A tryptophan just past the end of a β-strand marks this site on the Mut7-C RNAse domain-containing protein of a Euryarchaeota archaeon. Loops and helices surround it, and the binder is a nanobody. Every structure and outcome here is a computed prediction, with no laboratory measurement behind it.

Target sequence: MECGVSTSCLSSWETAGPSSGHRCSEARVAMKILCDHMLGSLARWLRFMGYDTAYPEPGPDRSLIERARAEDRILLTRDKELASRVPGSVQIRSDDLEEQIREVAEQLPLRLIDPLSRCSLCNEVLVSAVPEDVKGLVPEGVRVRHHTFWRCPSCGRVYWQGSHWDKMIARLHDLDLPRAP

Starting nanobody: QVQLVESGGGLVQAGGSLRLSCAASERISSFYEMGWFRQAPGKEREFVAAIIILGGRTDYADSVKGRFTISRDNNKNTISLQMNSLKPEDTAVYYCAATTESHPLFDEYGVDHWGQGTQVTVSS

Computed backbone of the complex, before any changes:
């Protein structure tokens, strides 16, 4: 078991105290995901929840399988045949995003782990920013009303805790997803 | 009270083109993101395209990538959707959408303002 080091893993250990045989495996509880090209909305939702979620261009099944294995990603796909060929993958049957999330949760320990950690559009780790850093990137009224922003260093999208934040969090909370034993 | 008014819909043959326009009652620079959704009869409203107003970054549903282009004109307070290579599957009511806030998902929960819609019909 490789002991990867992230600040959040160390913080959990300090908070949990000496009960931590919690070393590298808890850092790996934040599973990495690969969505096929038919699951774009699901990929964005999983990124919003804090999951490293790859969403590649359409391509041959071999490319998806190889990437899932090489990067240790859980494959999510609508393709029944592909899902049967990849151990640990999840077939997604519904076209409805909320139901797709439930389908994932039935097989994987899905939870809201770190909103505002990843860009929903491109999966990059977000960088915190202050109002001066986002001048000209957001409406001026937004820039003067908020103290903290997050910015994608790749695509430039800016995030903040706006009026819709509580609704998004409540939507995820209301899913009340059952955990697999 | 923000108003969004779509125009440019109509009947077109498969393979043809249409250009939709959405006029806003206030400066579009006051919005973070604007875009287009569509709803076919008996189906749920689905995302088509979006643009971040100040940054210019665009995003498209996979079903329209390469055929549709969203653009903005800050001077006219409009966004537009150029639709090329139209298919019967593109038949729907098209809605302009805008939000003044950043939202991780540009969807029905993240949109603050909707237009009344304009019909696009693509005949085979």
């Amino acid at each position: 078991m490789e002991c990867g080091v992230s600040t959040s893993c160390l913080s959990s250990w300090e908070t949990a105290g000496p009960s931590s045989g919690h070393r590298c495996s808890e850092a790996r509880v934040a599973m990495k995901i690969l969505c096929d090209h038919m699951l774009g909305s699901l990929a964005r939702w999983l990124r919003f929840m804090g999951y490293d979620t790859a969403y590649p261009e359409p391509g041959p099944d071999r490319s998806l399988i190889e990437r899932a294995r090489a990067e240790d990603r859980i494959l999510l796909t609508r393709d029944k045949e592909l899902a049967s060929r990849v151990p640990g993958s999840v077939q997604i049957r519904s076209d409805d995003l909320e139901e797709q999330i439930r389908e994932v949760a039935e097989q994987l320990p899905l939870r809201l782990i770190d909103p505002l950690s990843r860009c929903s559009l491109c999966n990059e780790v977000l960088v915190s920013a202050v109002p001066e850093d986002v001048k000209g990137l957001v409406p001026e009224g937004v820039r003067v009303r908020h103290h903290t922003f997050w910015r994608c260093p790749s695509c430039g999208r800016v995030y903040w805790q706006g009026s819709h934040w509580d609704k998004m969090i409540a939507r995820l909370h209301d899913l009340d997803l059952p955990r697999a034993p | 009270q923000v108003q969004l008014v779509e125009s440019g819909g109509g009947l077109v043959q498969a393979g043809g083109s249409l250009r939709l326009s959405c006029a806003a009652s206030e400066r579009i620079s006051s919005f973070y993101e604007m875009g287009w959704f569509r709803q076919a009869p008996g189906k749920e409203r689905e995302f088509v395209a979006a643009i971040i107003i100040l940054g210019g970054r665009t995003d498209y549903a996979d079903s329209v990538k390469g055929r549709f282009t969203i653009s903005r004109d800050n001077n006219k307070n409009t966004i537009s959707l150029q639709m090329n290579s139209l298919k019967p599957e593109d038949t729907a009511v098209y809605y302009c959408a805008a939000t003044t806030e950043s939202h991780p998902l540009f969807d029905e929960y993240g949109v603050d303002h909707w237009g009344q819609g304009t019909q696009v019909t693509v005949s085979s």

Numbering runs sequentially along each chain, without an antibody scheme. The tryptophan is target W160. In CDR1, binder Y32 lies against it and hydrogen-bonds to the backbone of target V158, while binder E33 forms a salt bridge with target R157. CDR2 reaches target P139, C155 and R44, and CDR3 runs from the strand to the neighbouring helices. Each variant is compared with the parent, the best design so far.

With D59R + S102M, predicted binding is weaker. In CDR2, D59 pairs with target R44, whereas arginine brings positive charge close to both R44 and R157. In CDR3, methionine keeps the serine's contact with target Y159 and W160 but loses its hydrogen bond to the V158 backbone. Either change could be responsible.

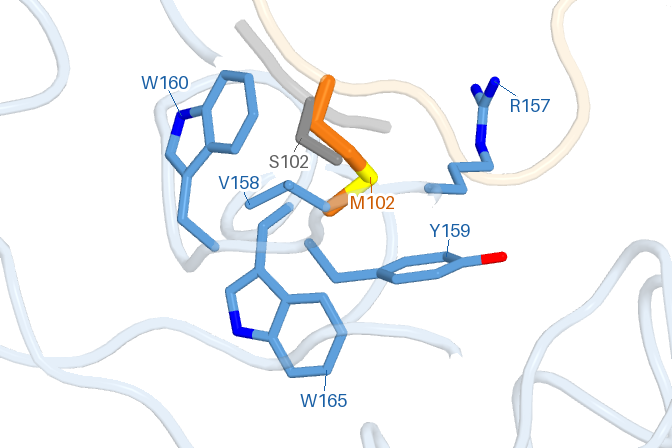
S102M beside target R157, V158, Y159 and W160, with the old side chain gray, the new one orange and target residues blue. Dashes in these pictures mark polar contacts in a single prediction; only those that persist from model to model count as bonds in the text.

S29F + L105F is predicted to be harmful. CDR1 position 29 only grazes target P139 with either side chain. In CDR3, F105 retains the leucine's contacts with target R44 and W45 and adds M168, while binder E101 loses touch with target G162. The larger ring may nudge the loop out of place.

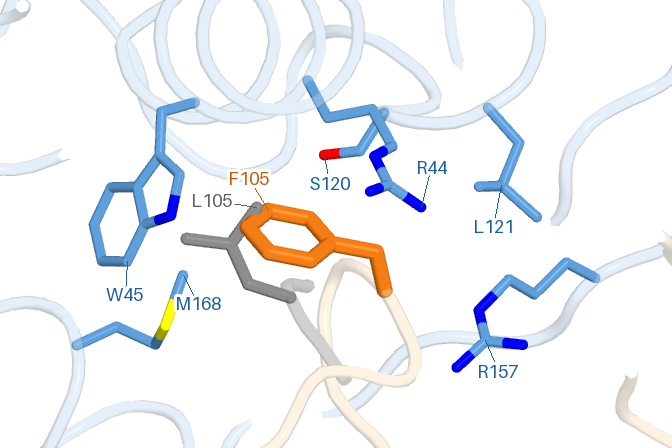
L105F with target R44, W45 and M168.

S102→F alone makes predicted binding much weaker. The ring reaches target L116 and M168, and new hydrogen bonds form to H164. However, the serine's bond to V158 disappears, as do those from binder E101 to W160 and binder H103 to R157. A small polar residue seems to seat CDR3 against the strand better than a bulky one.

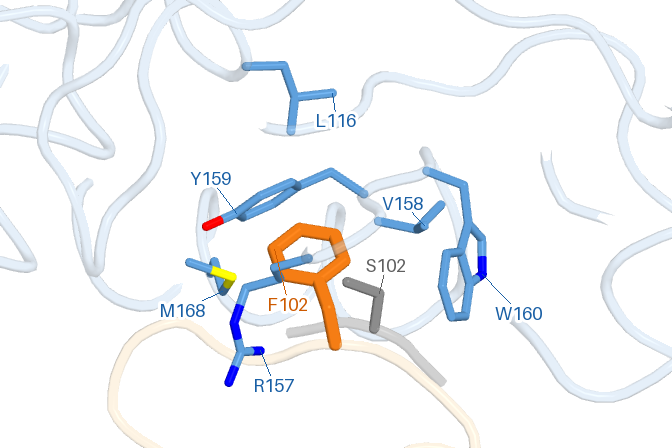
S102F among target L116, V158, Y159, W160 and M168.

The CDR1 pair S29R + F31K is predicted to be very harmful. Both original residues merely brush target P139, and the variant cannot be placed reliably, so contacts offer no explanation. The added positive charge or a change in loop shape could matter.

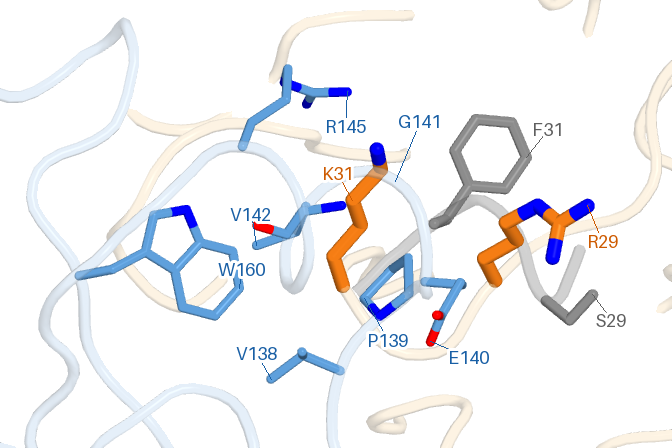
S29R + F31K laid onto the parent's pose, near target V138, P139 and R145.

G110→Q, in CDR3, leaves predicted binding essentially unchanged. Glutamine preserves the backbone hydrogen bond to target H164, adds a side-chain one and touches M168. These additions bring no clear benefit, and the parent stays.

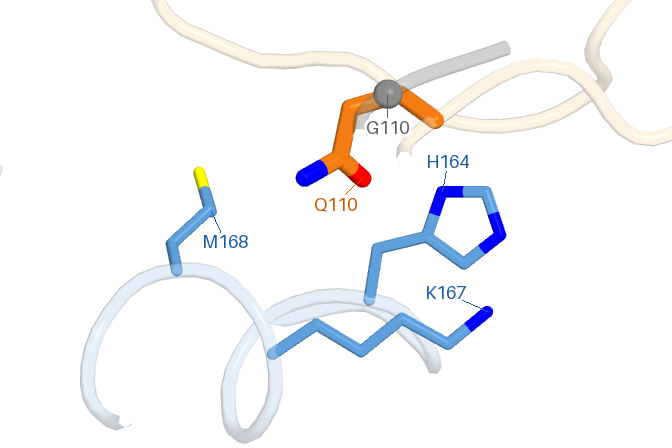
G110Q beside target H164, K167 and M168.

Predicted binding is much weaker for S102M + P104V. Methionine again loses the V158 hydrogen bond, and here W160 contact too. Valine touches target F48 as proline does, but lacks the ring that restrains the backbone. Binder E101 also loses its bond to W160, suggesting a disturbed CDR3, though neither mutation can be blamed alone.

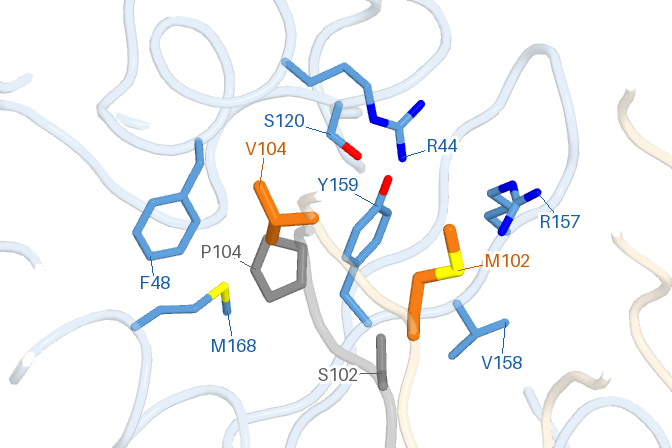
S102M + P104V near target F48, V158 and Y159.

G110→H is predicted to be harmless, without improving on the parent. Histidine only skims target H164 and R171, and the backbone bond to H164 is gone. That bond appears dispensable.

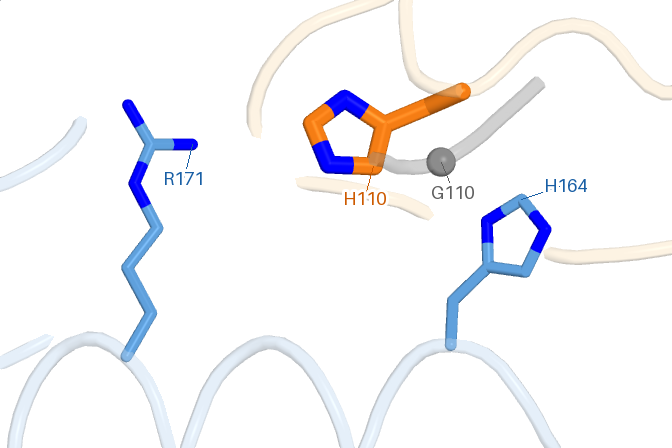
G110H with target H164 and R171.

For D59P + E101L, predicted binding is far weaker. The pair removes the acid that pairs with target R44 and the one that hydrogen-bonds to W160. Neither new side chain can do that work, although with no dependable pose the cause remains uncertain.

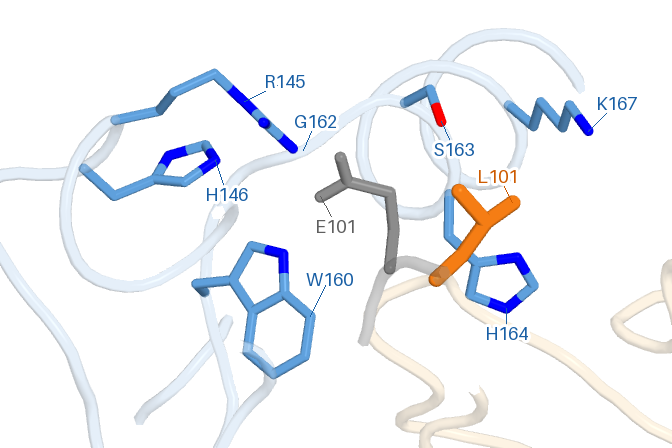
E101L near target W160, G162, S163 and H164.

Y32L + D59K is predicted to be severely harmful. In the parent, Y32 spans target V138, P139, R157, V158 and W160, and leucine has neither its broad ring nor its hydroxyl. Lysine reverses the charge facing R44. Both are plausible liabilities, but the variant has no trustworthy pose to examine.

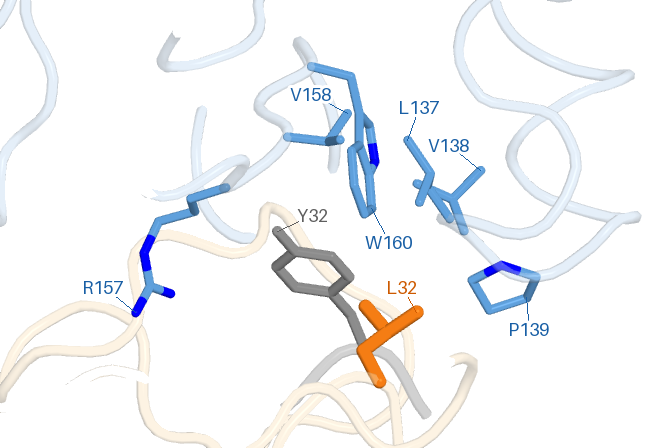
Y32L among target V138, P139, R157, V158 and W160.

H103S + G110S gives stronger predicted binding and becomes the parent. These CDR3 serines keep the backbone hydrogen bonds to target R157 and H164, respectively. Position 103 gives up contact with M168, while binder P104 gains target W45. A smaller residue at 103 may let the loop settle, but its effect is not separated from that of S110.

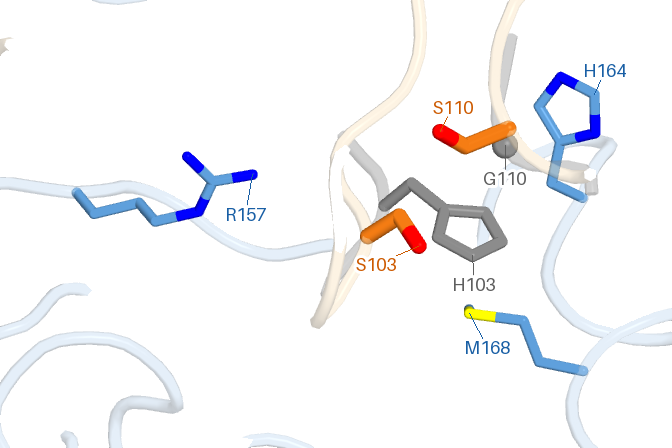
H103S + G110S with target R157, H164 and M168.

Predicted binding holds steady with D59→E. The longer acid forms the same salt bridge with target R44, so its extra reach seems to matter little. The parent keeps aspartate.

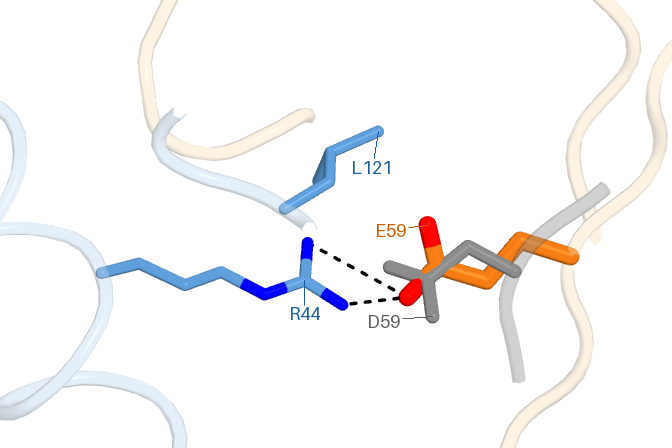
D59E beside target R44 and L121.

R57Q + T100E is predicted to be helpful, and both mutations are carried forward. In CDR2, R57 rests against target L121 and C155, whereas glutamine hydrogen-bonds to the backbone of C155 and G156. CDR3 position 100 stays at the fringe of V142 and W160. The new bonds may account for the gain, as may the lower positive charge near target R157.

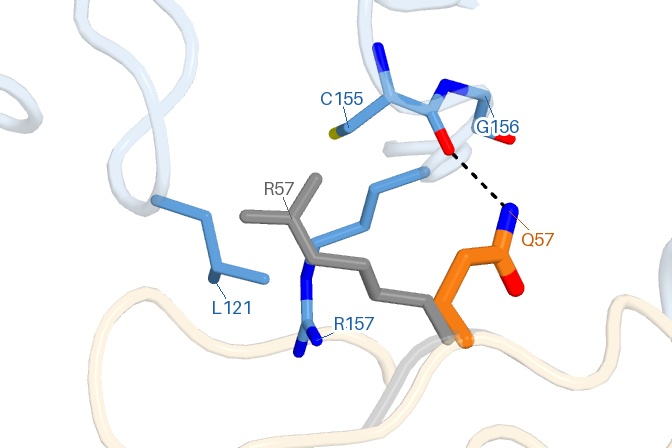
R57Q with target L121, C155, G156 and R157.

E33Y + E101K makes predicted binding far weaker. In the parent, E33 pairs with target R157, and E101 now hydrogen-bonds to the side chain and backbone of target S163. No reliable pose emerges for the variant. Losing both acids is a likely cause, with their shares unknown.

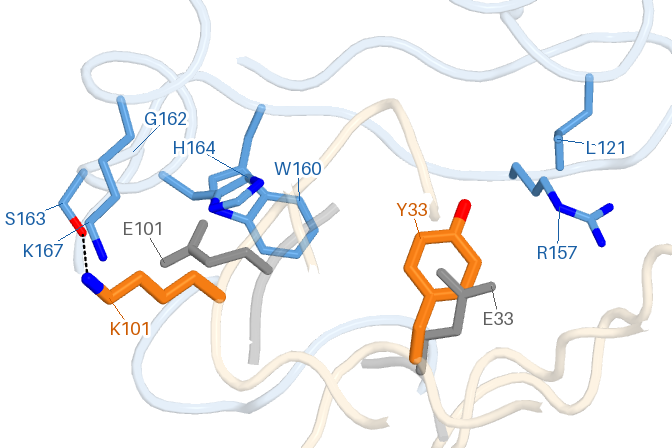
E33Y + E101K near target R157, W160, S163 and H164.

Predicted binding is weaker with E101L + D112N. Leucine still touches target H164 but cannot reproduce the glutamate's hydrogen bonds to S163. At the end of CDR3, asparagine loses the aspartate's bond to H164 and finds no lasting partner. This patch appears to prefer carboxylates.

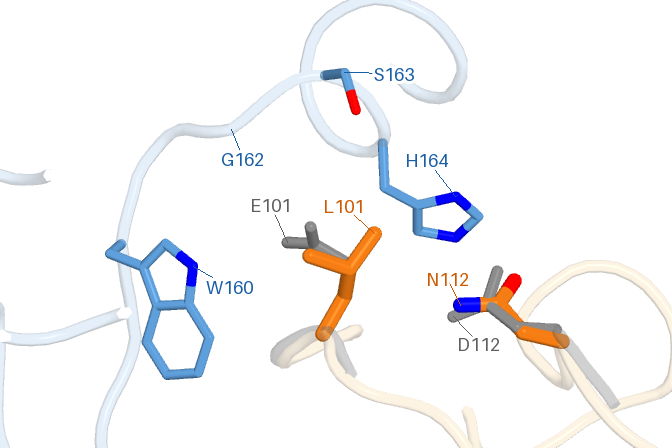
E101L + D112N beside target G162, S163 and H164.

F106→K is predicted to be helpful and joins the parent. This CDR3 phenylalanine has no consistent target contact, whereas lysine lies against target R44 despite their like charges. Binder E101 regains its bond to W160, and binder S102 trades its bond to V158 for a backbone bond to R157. The D59 salt bridge is lost, along with contact between binder P104 and target F48. The benefit probably comes from this rearrangement, since the charge pairing itself is unfavourable.

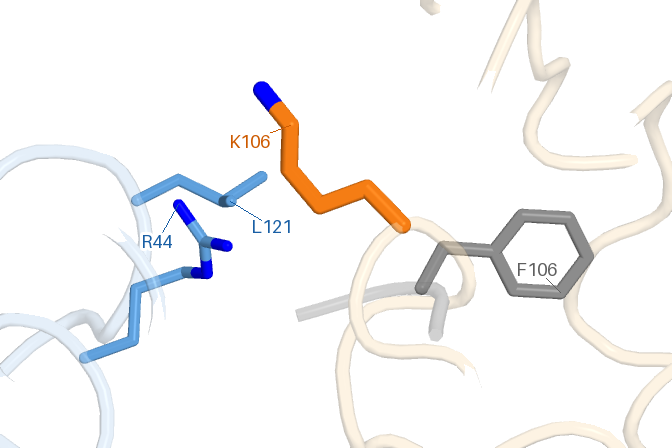
F106K near target R44 and L121, with the old binder laid onto the new pose.

E101→Y weakens predicted binding. Tyrosine keeps a hydrogen bond to target S163 but loses those to its backbone and to W160. Further along CDR3, D107 and D112 lose their bonds to target S41 and H164. This single mutation suggests that glutamate helps position the loop as a whole.

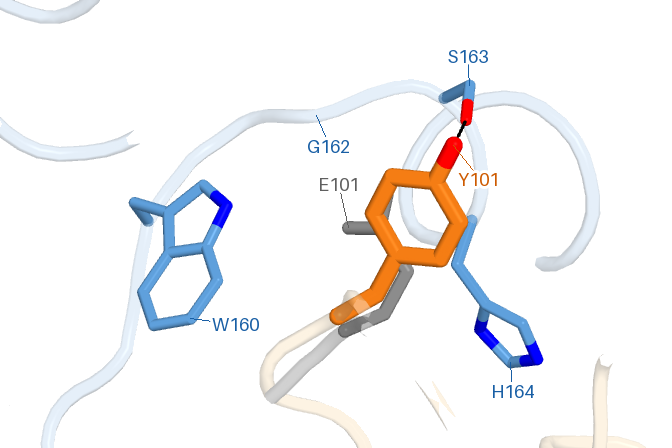
E101Y with target W160, G162, S163 and H164.

S29D + S30N is predicted to be harmless but offers no advantage, and is not kept. Both CDR1 positions remain at the edge of target P139, where small polar residues seem interchangeable.

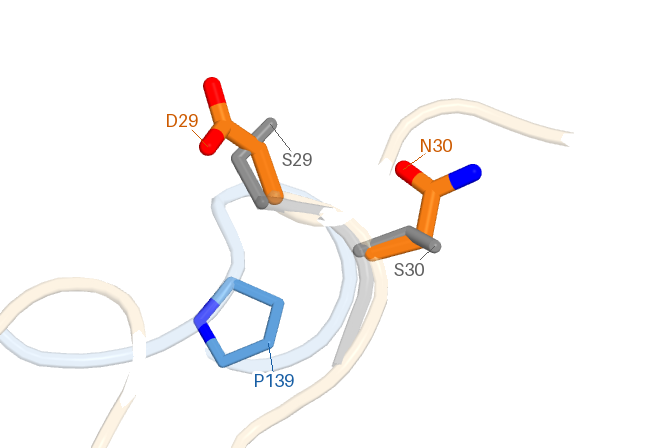
S29D + S30N beside target P139.

The best design overall carries R57Q + T100E + H103S + F106K + G110S. Its predicted binding is much stronger than that of the starting nanobody, and its interface is modelled with confidence.

Final nanobody: QVQLVESGGGLVQAGGSLRLSCAASERISSFYEMGWFRQAPGKEREFVAAIIILGGQTDYADSVKGRFTISRDNNKNTISLQMNSLKPEDTAVYYCAATEESSPLKDEYSVDHWGQGTQVTVSS

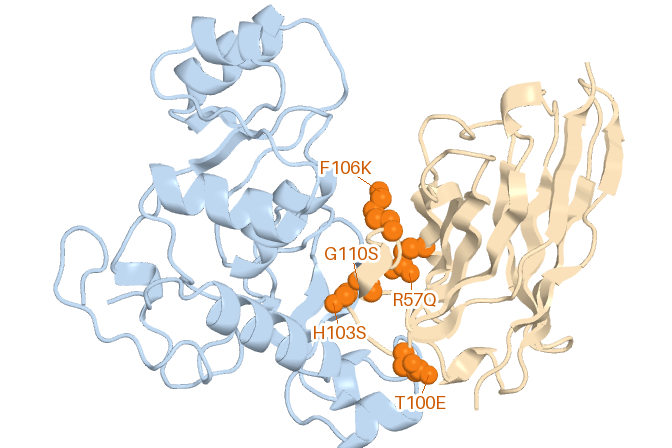
The final complex, with the target pale blue, the binder pale orange and side chains that differ from the start as orange spheres.

The predictions favor a binder that grips the target from R157 to W160 and follows the chain on to H164. Binder Y32 supplies a broad aromatic surface, E33 an acid for R157, and Q57 an amide for the C155 backbone, though these are varied only in pairs. The clearest preferences are for a small polar side chain at binder 102 and for glutamate at 101, facing target W160 and S163. Binder S103 and D112 add hydrogen bonds to target H164.

Beside the other helix, the predictions favor lysine over phenylalanine at binder 106, with D107 pairing with target R44 and Y109 lying against W45 and L97. Binder 110 tolerates several side chains, and 29 and 30 accept small polar ones. The changes to avoid are bulk at 102, replacement of E101 and, less certainly, added positive charge at 59 or in CDR1. Extra hydrophobic contact is not predicted to repay the loss of hydrogen bonds that hold CDR3 to the strand and its adjoining loop.